Mutating a minibinder against a Bacillales methyltransferase-related protein

The target was the methylated-DNA-protein-cysteine methyltransferase related protein from Bacillales.

Target sequence: MEDFTERVVTILKEVPAGTVASYGQIARLAGNPRAARQVARVLHSMSRKHGIPWHRIVSAKGEIVIRNGEAAFEQEERLLEEGVPVIAGKRVDMERYKWDPGNDELPPHTR

Starting minibinder: MTREELKAKVEFAQGVYLYFVGRLAEGKLELRETVRRYLSGEASAEDVEKRINTVEYQEMVVKRQGRKLREAIRALEASQ

Co-folded model of the target and the binder:
């Protein structure tokens, strides 16, 4: 009954403060490992919705890839406020800050 | 919250504030350069407009982080 967009939103809400996830990671958890671009489209449409931690999503290399300059700067600000350093205004250390949820930490609807 | 934790929050808030002060200074230099290029025909009015918008947003961020630093200081003061 739950569609891919709903699964993406559910998973996004579980990414903890102080961590980041990649678009591909979210796509895999939502049940379609090839759908990273669709995750990006969901985030774009949801970027101003209350309670959605869109700022915690970066590229696999840890880069802020949002093209809108104000949104990219807001992402940088929110990450720094959560204790996640952003190197040169663009890159997060994925080895240190990448979310590692384990299956027990995921909502029941994310398979 | 302990006094040590409150002091750490002040130090953290100061770091974030000063970081964005630096980002604003960089944005202003980029605006100046973009205006120079516009006046020489090397950049568009749209390029300048984008730089102005970025600087205005950065100013907003600096003000917001300044308020957070003040809040952290008040919390430490209240713990004494």
């Amino acid at each position: 009954m739950e569609d891919f967009t709903e699964r993406v939103v559910t998973i996004l809400k579980e990414v903890p403060a102080g961590t980041v996830a990649s678009y591909g990671q979210i796509a895999r958890l939502a049940g379609n490992p090839r759908a990273a671009r669709q995750v990006a489209r969901v985030l774009h449409s949801m970027s101003r919705k209350h309670g959605i931690p869109w700022h915690r999503i970066v590229s696999a290399k840890g880069e802020i890839v949002i093209r809108n300059g104000e949104a990219a700067f807001e992402q940088e600000e929110r990450l720094l406020e959560e204790g996640v350093p952003v190197i040169a205004g663009k890159r997060v250390d994925m080895e240190r800050y990448k979310w590692d949820p384990g299956n027990d930490e995921l909502p029941p609807h994310t398979r | 919250m302990t006094r040590e934790e409150l002091k750490a929050k002040v130090e953290f808030a100061q770091g974030v504030y000063l970081y964005f002060v630096g980002r604003l200074a960089e944005g202003k230099l980029e605006l100046r350069e973009t205006v120079r290029r516009y006046l020489s025909g090397e950049a568009s009015a749209e390029d300048v407009e984008k730089r102005i918008n970025t600087v205005e947003y950065q100013e907003m961020v600096v003000k917001r982080q300044g308020r957070k630093l003040r809040e952290a200081i008040r919390a430490l003061e209240a713990s004494q």

Every structure and binding outcome below is a computed prediction, with no experimental affinity measurement behind it.

The R23H+Q65N variant was predicted to bind the target worse than the starting design. The mutations shortened a side chain on each of the binder's first two helices, but neither sequence could be placed reliably on the target, so no contact explained the difference. The start remained the incumbent, the best design so far.

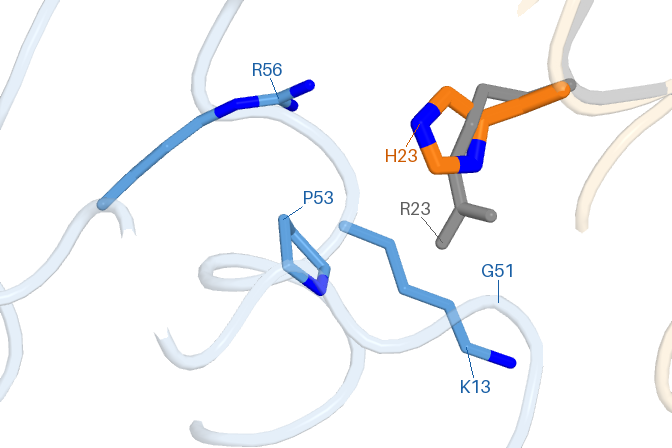
R23H with the old binder laid onto the new pose, showing the old side chain in gray, the new one in orange and target Lys13, Gly51, Pro53 and Arg56 in blue. Each close-up shows one of several predicted models, with close polar atoms joined by dashes; the text goes by what most predictions agree on, which may be fewer bonds.

With V16I+Y19H, the incumbent was far outperformed in predicted binding, and both mutations were carried forward. Where there had been no dependable binding mode, the binder's first helix now lay against an acidic target helix. Binder Ile16 rested on target Leu80 and Glu81, while binder His19 touched Leu80 and hydrogen-bonded to target Glu76. Isoleucine's extra carbon may have improved the nonpolar fit, and histidine may have suited the space beside the glutamate, but neither was tested alone.

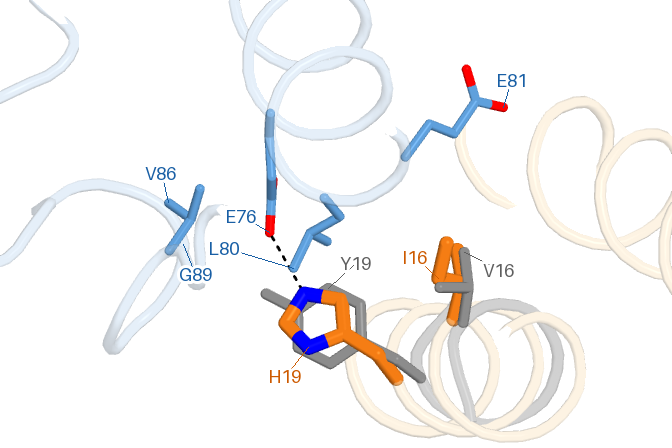
V16I+Y19H, with target Glu76, Leu80, Glu81, Val86 and Gly89.

What I16Q+K68R produced was far weaker predicted binding, with no trustworthy placement on the target. Binder Ile16 had covered target Leu80 and Glu81, and Lys68, on the binder's second helix, had formed a salt bridge with Glu81. Arginine kept the charge, so putting a polar amide against a leucine seemed the likelier problem, although the pair could not be separated.

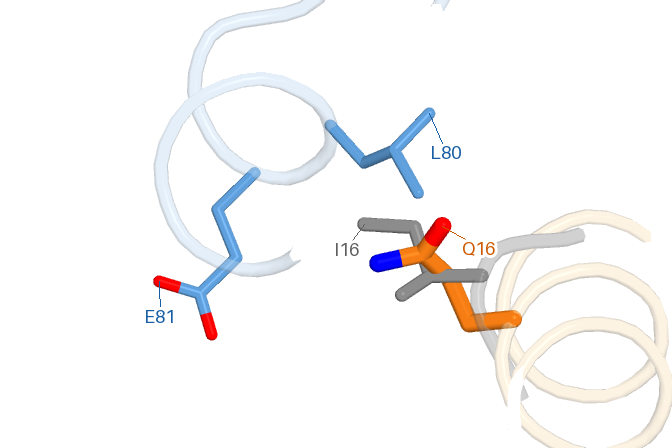
I16Q, with target Leu80 and Glu81.

The F12L+Y57H variant was predicted to bind far worse, and its position became uncertain. Binder Phe12 had lain over target Glu81 and Gly83. Binder Tyr57 had contacted target Glu70 and Phe73 and hydrogen-bonded to the Glu70 backbone. Both replacements were smaller, so the design may have lost surface coverage at both ends of the site.

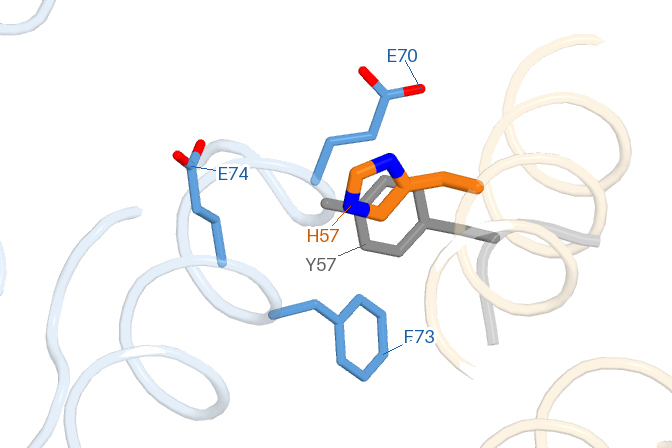
Y57H, with target Glu70, Phe73 and Glu74.

Against R23T, the incumbent remained the better predicted binder. Binder Arg23 had reached target Phe73 and Gly89 and formed a salt bridge with Glu76, whereas threonine only grazed Phe73. A short, neutral side chain presumably offered neither the reach nor the charge that this glutamate favored.

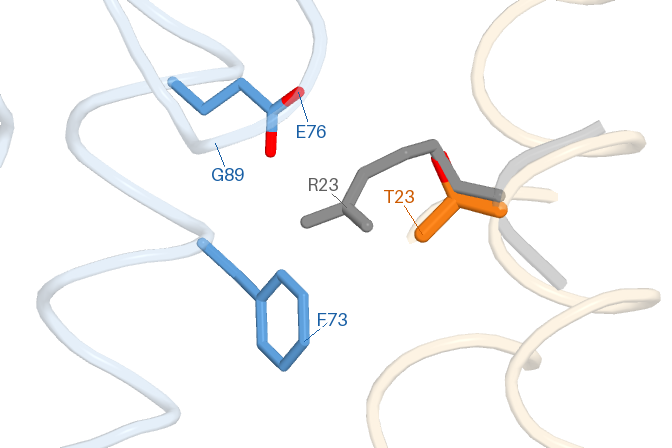
R23T, with target Phe73, Glu76 and Gly89.

F12I+Q65D gave far weaker predicted binding and left no reliable model of the complex. Isoleucine removed the binder's aromatic ring from target Glu81 and Gly83. Binder Gln65 had leaned on target Glu77 and hydrogen-bonded to both Glu77 and Glu81. Aspartate cannot normally donate those bonds and would bring negative charge between the glutamates, a plausible penalty, though the mutation at 12 could also have contributed.

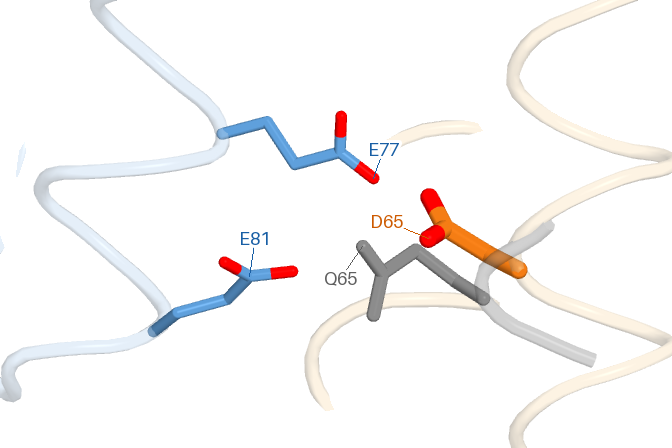
Q65D, with target Glu77 and Glu81.

The T54A variant was predicted to bind better and became the incumbent. Thr54, on the binder's second helix, had sat against target Phe73, and alanine made only light contact with that ring, so added contact at this position did not explain the gain. Alanine favors a helix more than beta-branched threonine does, and it may also have left more room for the ring.

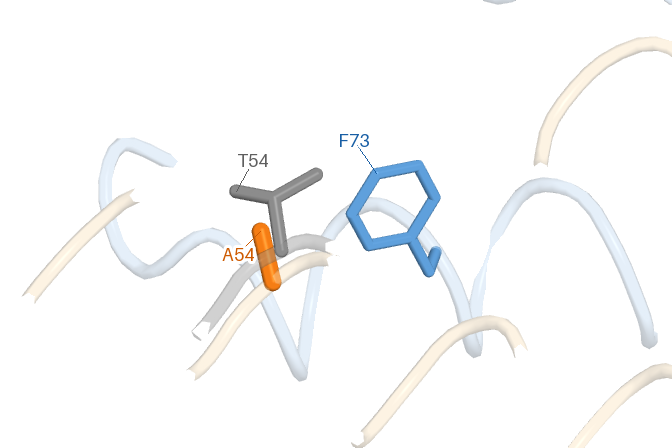
T54A, with target Phe73.

F20N+R64K left the incumbent far ahead in predicted binding, and the variant could not be docked with confidence. Binder Phe20 had occupied the middle of the site, against target Glu76, Glu77 and Leu80, while binder Arg64 had formed a salt bridge with Glu77. Lysine preserved the charge, but asparagine gave up a broad nonpolar face, making it the more obvious suspect without proving the case.

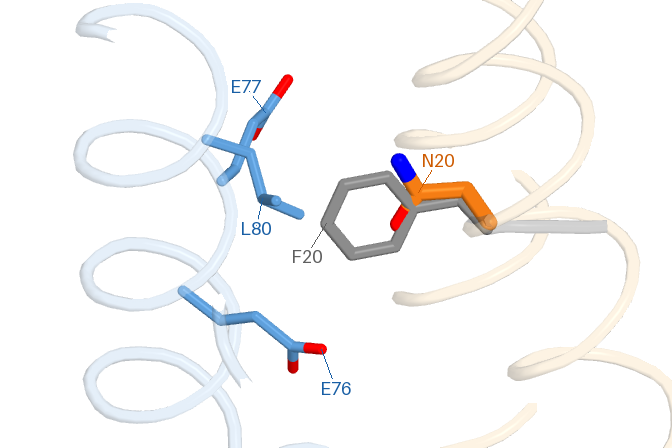
F20N beside target Glu76, Glu77 and Leu80, with the variant laid onto the earlier design's pose.

What F20K produced was far weaker predicted binding, again without a settled binding mode. This design isolated the binder's position 20. Lysine might look attractive next to target Glu76 and Glu77, but glutamates also have nonpolar methylene stems. Together with Leu80, these probably made a surface that needed a hydrophobic ring more than another charge.

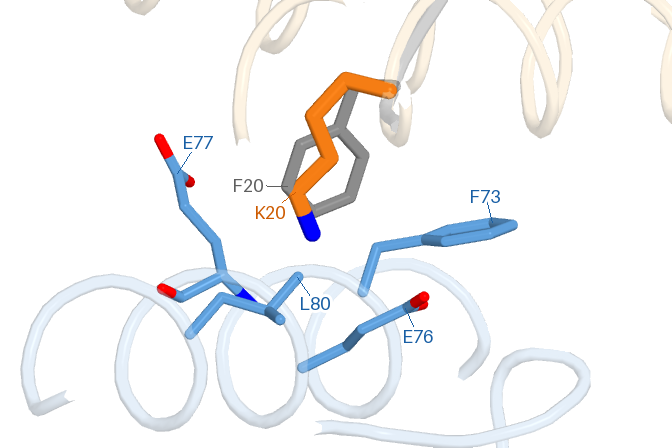
F20K beside target Phe73, Glu76, Glu77 and Leu80, with the variant laid onto the earlier design's pose.

The R23H+V61R variant was predicted to bind far worse and had no dependable placement. Binder Arg23 had touched target Phe73 and paired with Glu76, and binder Val61 had rested against target Glu77. Histidine is shorter than arginine and mostly neutral, while arginine at 61 may have crowded a close approach between the helices. Either could have been responsible.

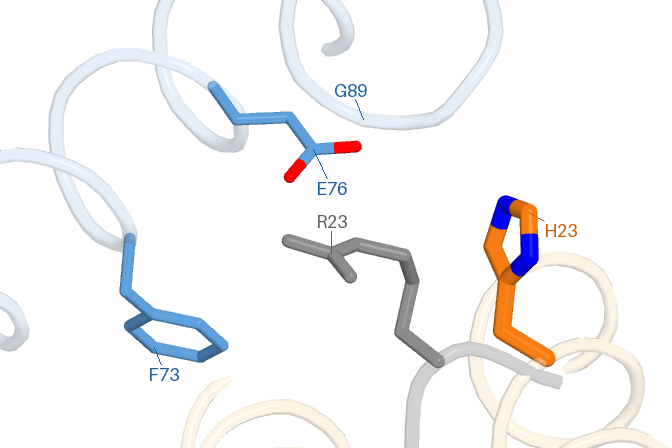
R23H, with target Phe73, Glu76 and Gly89.

With A54W+R64N, the incumbent stayed the better binder in the predictions. Binder Trp54 spread over target Gly69, Glu70 and Phe73, where alanine had only brushed Phe73, but binder Asn64 held no consistent contact in place of the salt bridge to target Glu77. Binder Val61 also moved from Glu77 to Phe73, and binder Phe20 picked up Phe73. The extra contact may have failed to repay the lost ion pair, or the bulky indole may itself have shifted the fit.

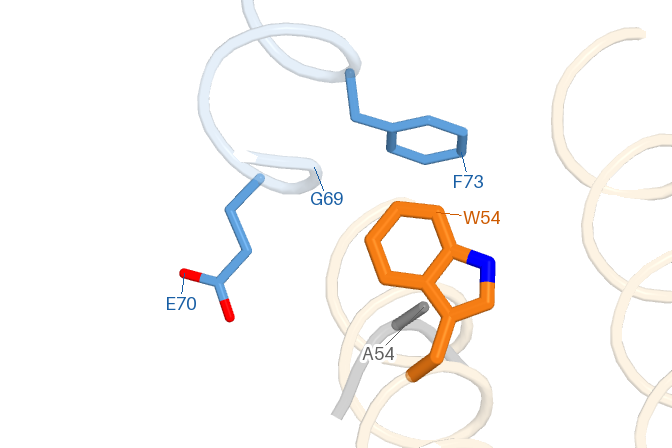
A54W, with target Gly69, Glu70 and Phe73.

R23K led to far weaker predicted binding, and the binder's placement became unreliable. Lysine kept the positive charge, yet did not stand in for arginine against target Phe73 and Glu76. This suggested that the reach and flat, hydrogen-bonding guanidinium of arginine mattered, beyond its charge.

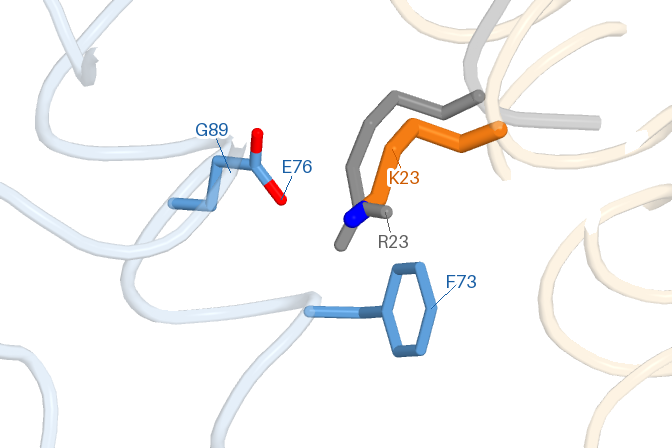
R23K, with target Phe73, Glu76 and Gly89.

The Y57S variant was predicted to bind worse. Serine still touched target Glu70 and Phe73 but lost tyrosine's hydrogen bond to the Glu70 backbone. Binder Gln65 gained contact with target Glu77, while on the binder's first helix Phe12 lost target Gly83, Ile16 lost Leu80 and Arg23 lost Phe73. The long aromatic side chain therefore seemed to help seat the whole binder.

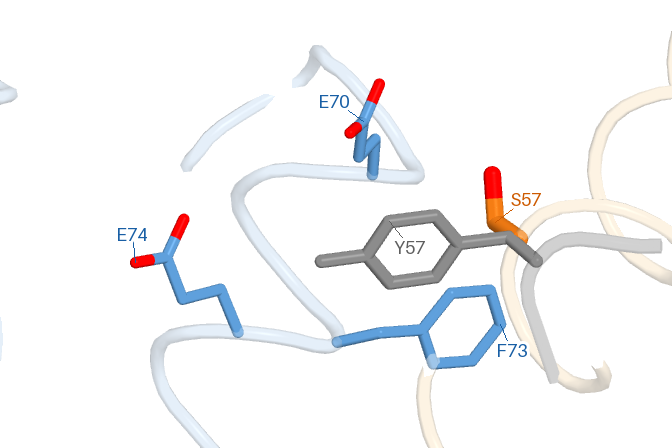
Y57S, with target Glu70, Phe73 and Glu74.

With R23H on its own, the incumbent was by far the better predicted binder. Histidine contacted target Phe73 and Glu76 and hydrogen-bonded to the latter, and binder His19 gained packing against Glu76, but the salt bridge was gone. A neutral hydrogen bond was apparently a poor substitute for arginine's ion pair. The contacts did not explain why histidine and lysine cost more than threonine had on the earlier incumbent.

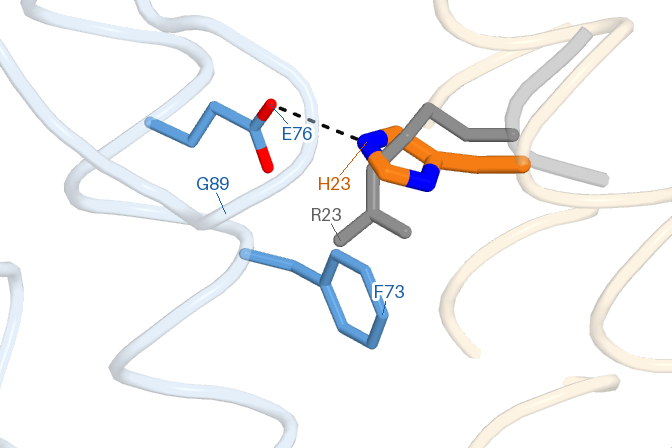
R23H, with target Phe73, Glu76 and Gly89.

What F12K produced was weaker predicted binding. Binder Lys12 stayed against target Glu81 and hydrogen-bonded to its backbone, but formed no salt bridge and lost phenylalanine's contact with Gly83. Glycine leaves the backbone exposed, and a flat ring probably covered that spot better than a flexible chain.

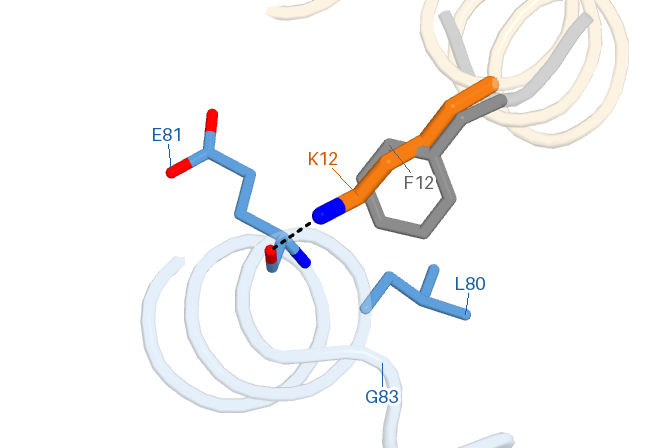
F12K, with target Leu80, Glu81 and Gly83.

The I16Q+H19R variant was predicted to bind far worse, with no convincing position on the target. Both original binder residues had touched target Leu80. Ile16 had also met target Glu81, and His19 had hydrogen-bonded to Glu76. Glutamine at 16 had now appeared twice in much poorer designs, consistent with a need for nonpolar cover on Leu80, but arginine's share of the loss remained unknown.

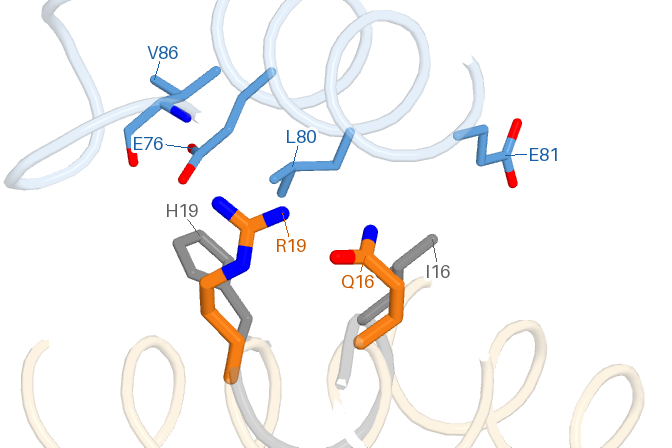
I16Q+H19R beside target Glu76, Leu80, Glu81 and Val86, with the variant laid onto the earlier design's pose.

With Q58F+V61A, the incumbent was far surpassed in predicted binding, and both mutations were kept. Binder Phe58 took over glutamine's contact with target Phe73, putting one aromatic ring against another, while binder Ala61 only skimmed target Glu77, where valine had sat more firmly. Binder Ala54 now settled against Phe73 and binder Tyr57 gained a hydrogen bond to Glu77, although binder Arg23 lost its Phe73 contact. The ring may have supplied better packing and the alanine room for it, but neither could be credited alone.

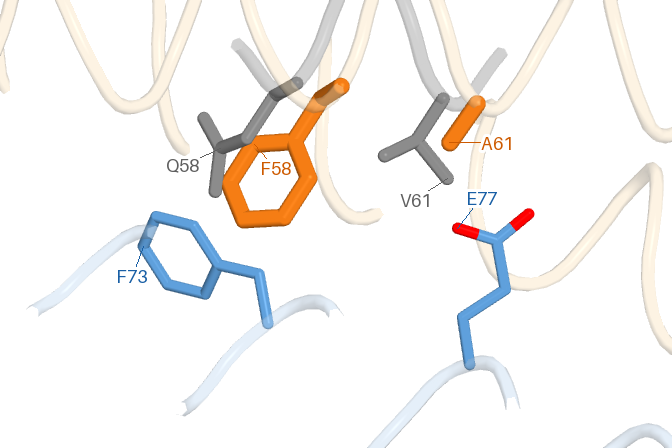
Q58F+V61A, with target Phe73 and Glu77.

A61R+R64I resulted in far weaker predicted binding, and the complex could no longer be modelled reliably. Binder Ala61 had lightly contacted target Glu77, and binder Arg64 had formed a salt bridge with it. Moving the arginine about one helical turn kept the net charge, but probably crowded position 61 while leaving a hydrocarbon at 64 facing the carboxylate.

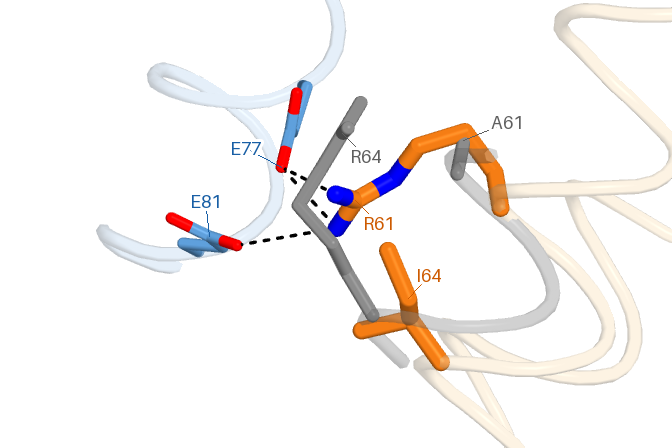
A61R+R64I, with target Glu77 and Glu81.

The best design overall carried V16I+Y19H+T54A+Q58F+V61A. It was predicted to bind far better than the start, with a confidently modelled interface.

Final minibinder: MTREELKAKVEFAQGIYLHFVGRLAEGKLELRETVRRYLSGEASAEDVEKRINAVEYFEMAVKRQGRKLREAIRALEASQ

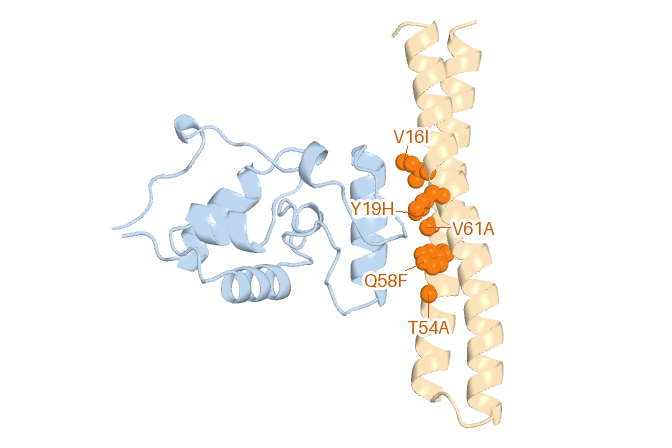
The whole final complex, with the target in pale blue, the binder in pale orange and the side chains that differ from the start as orange spheres.

For this target, the predictions favored covering the nonpolar parts of the helix running from Glu70 to Glu81 while giving its carboxylates well-placed partners. On the binder's first helix, that meant an aromatic Phe12 over target Glu81 and Gly83, a hydrophobic Ile16 and Phe20 around target Leu80, and His19 and Arg23 bonding to target Glu76. Single mutations most directly supported phenylalanine at 12 and 20 and arginine at 23.

On the binder's second helix, the predictions favored a small Ala54 and aromatic Tyr57 and Phe58 around target Phe73, with Tyr57 also hydrogen-bonding to target Glu77 and the Glu74 backbone. A small Ala61 left room beside Glu77. Binder Arg64 and Lys68 paired with target Glu77 and Glu81 respectively, and binder Gln65 donated hydrogen bonds to both. The preferences at 16, 19, 58, 61, 64, 65 and 68 rested on paired mutations and were less certain.

The predictions argued against replacing binder Arg23, even with lysine, against shrinking Tyr57, and against trading the rings at 12 and 20 for positive charge just because the site was acidic. More tentatively, they disfavored a polar residue at 16, a bulky one at 61, loss of the charge at 64 and an acid at 65.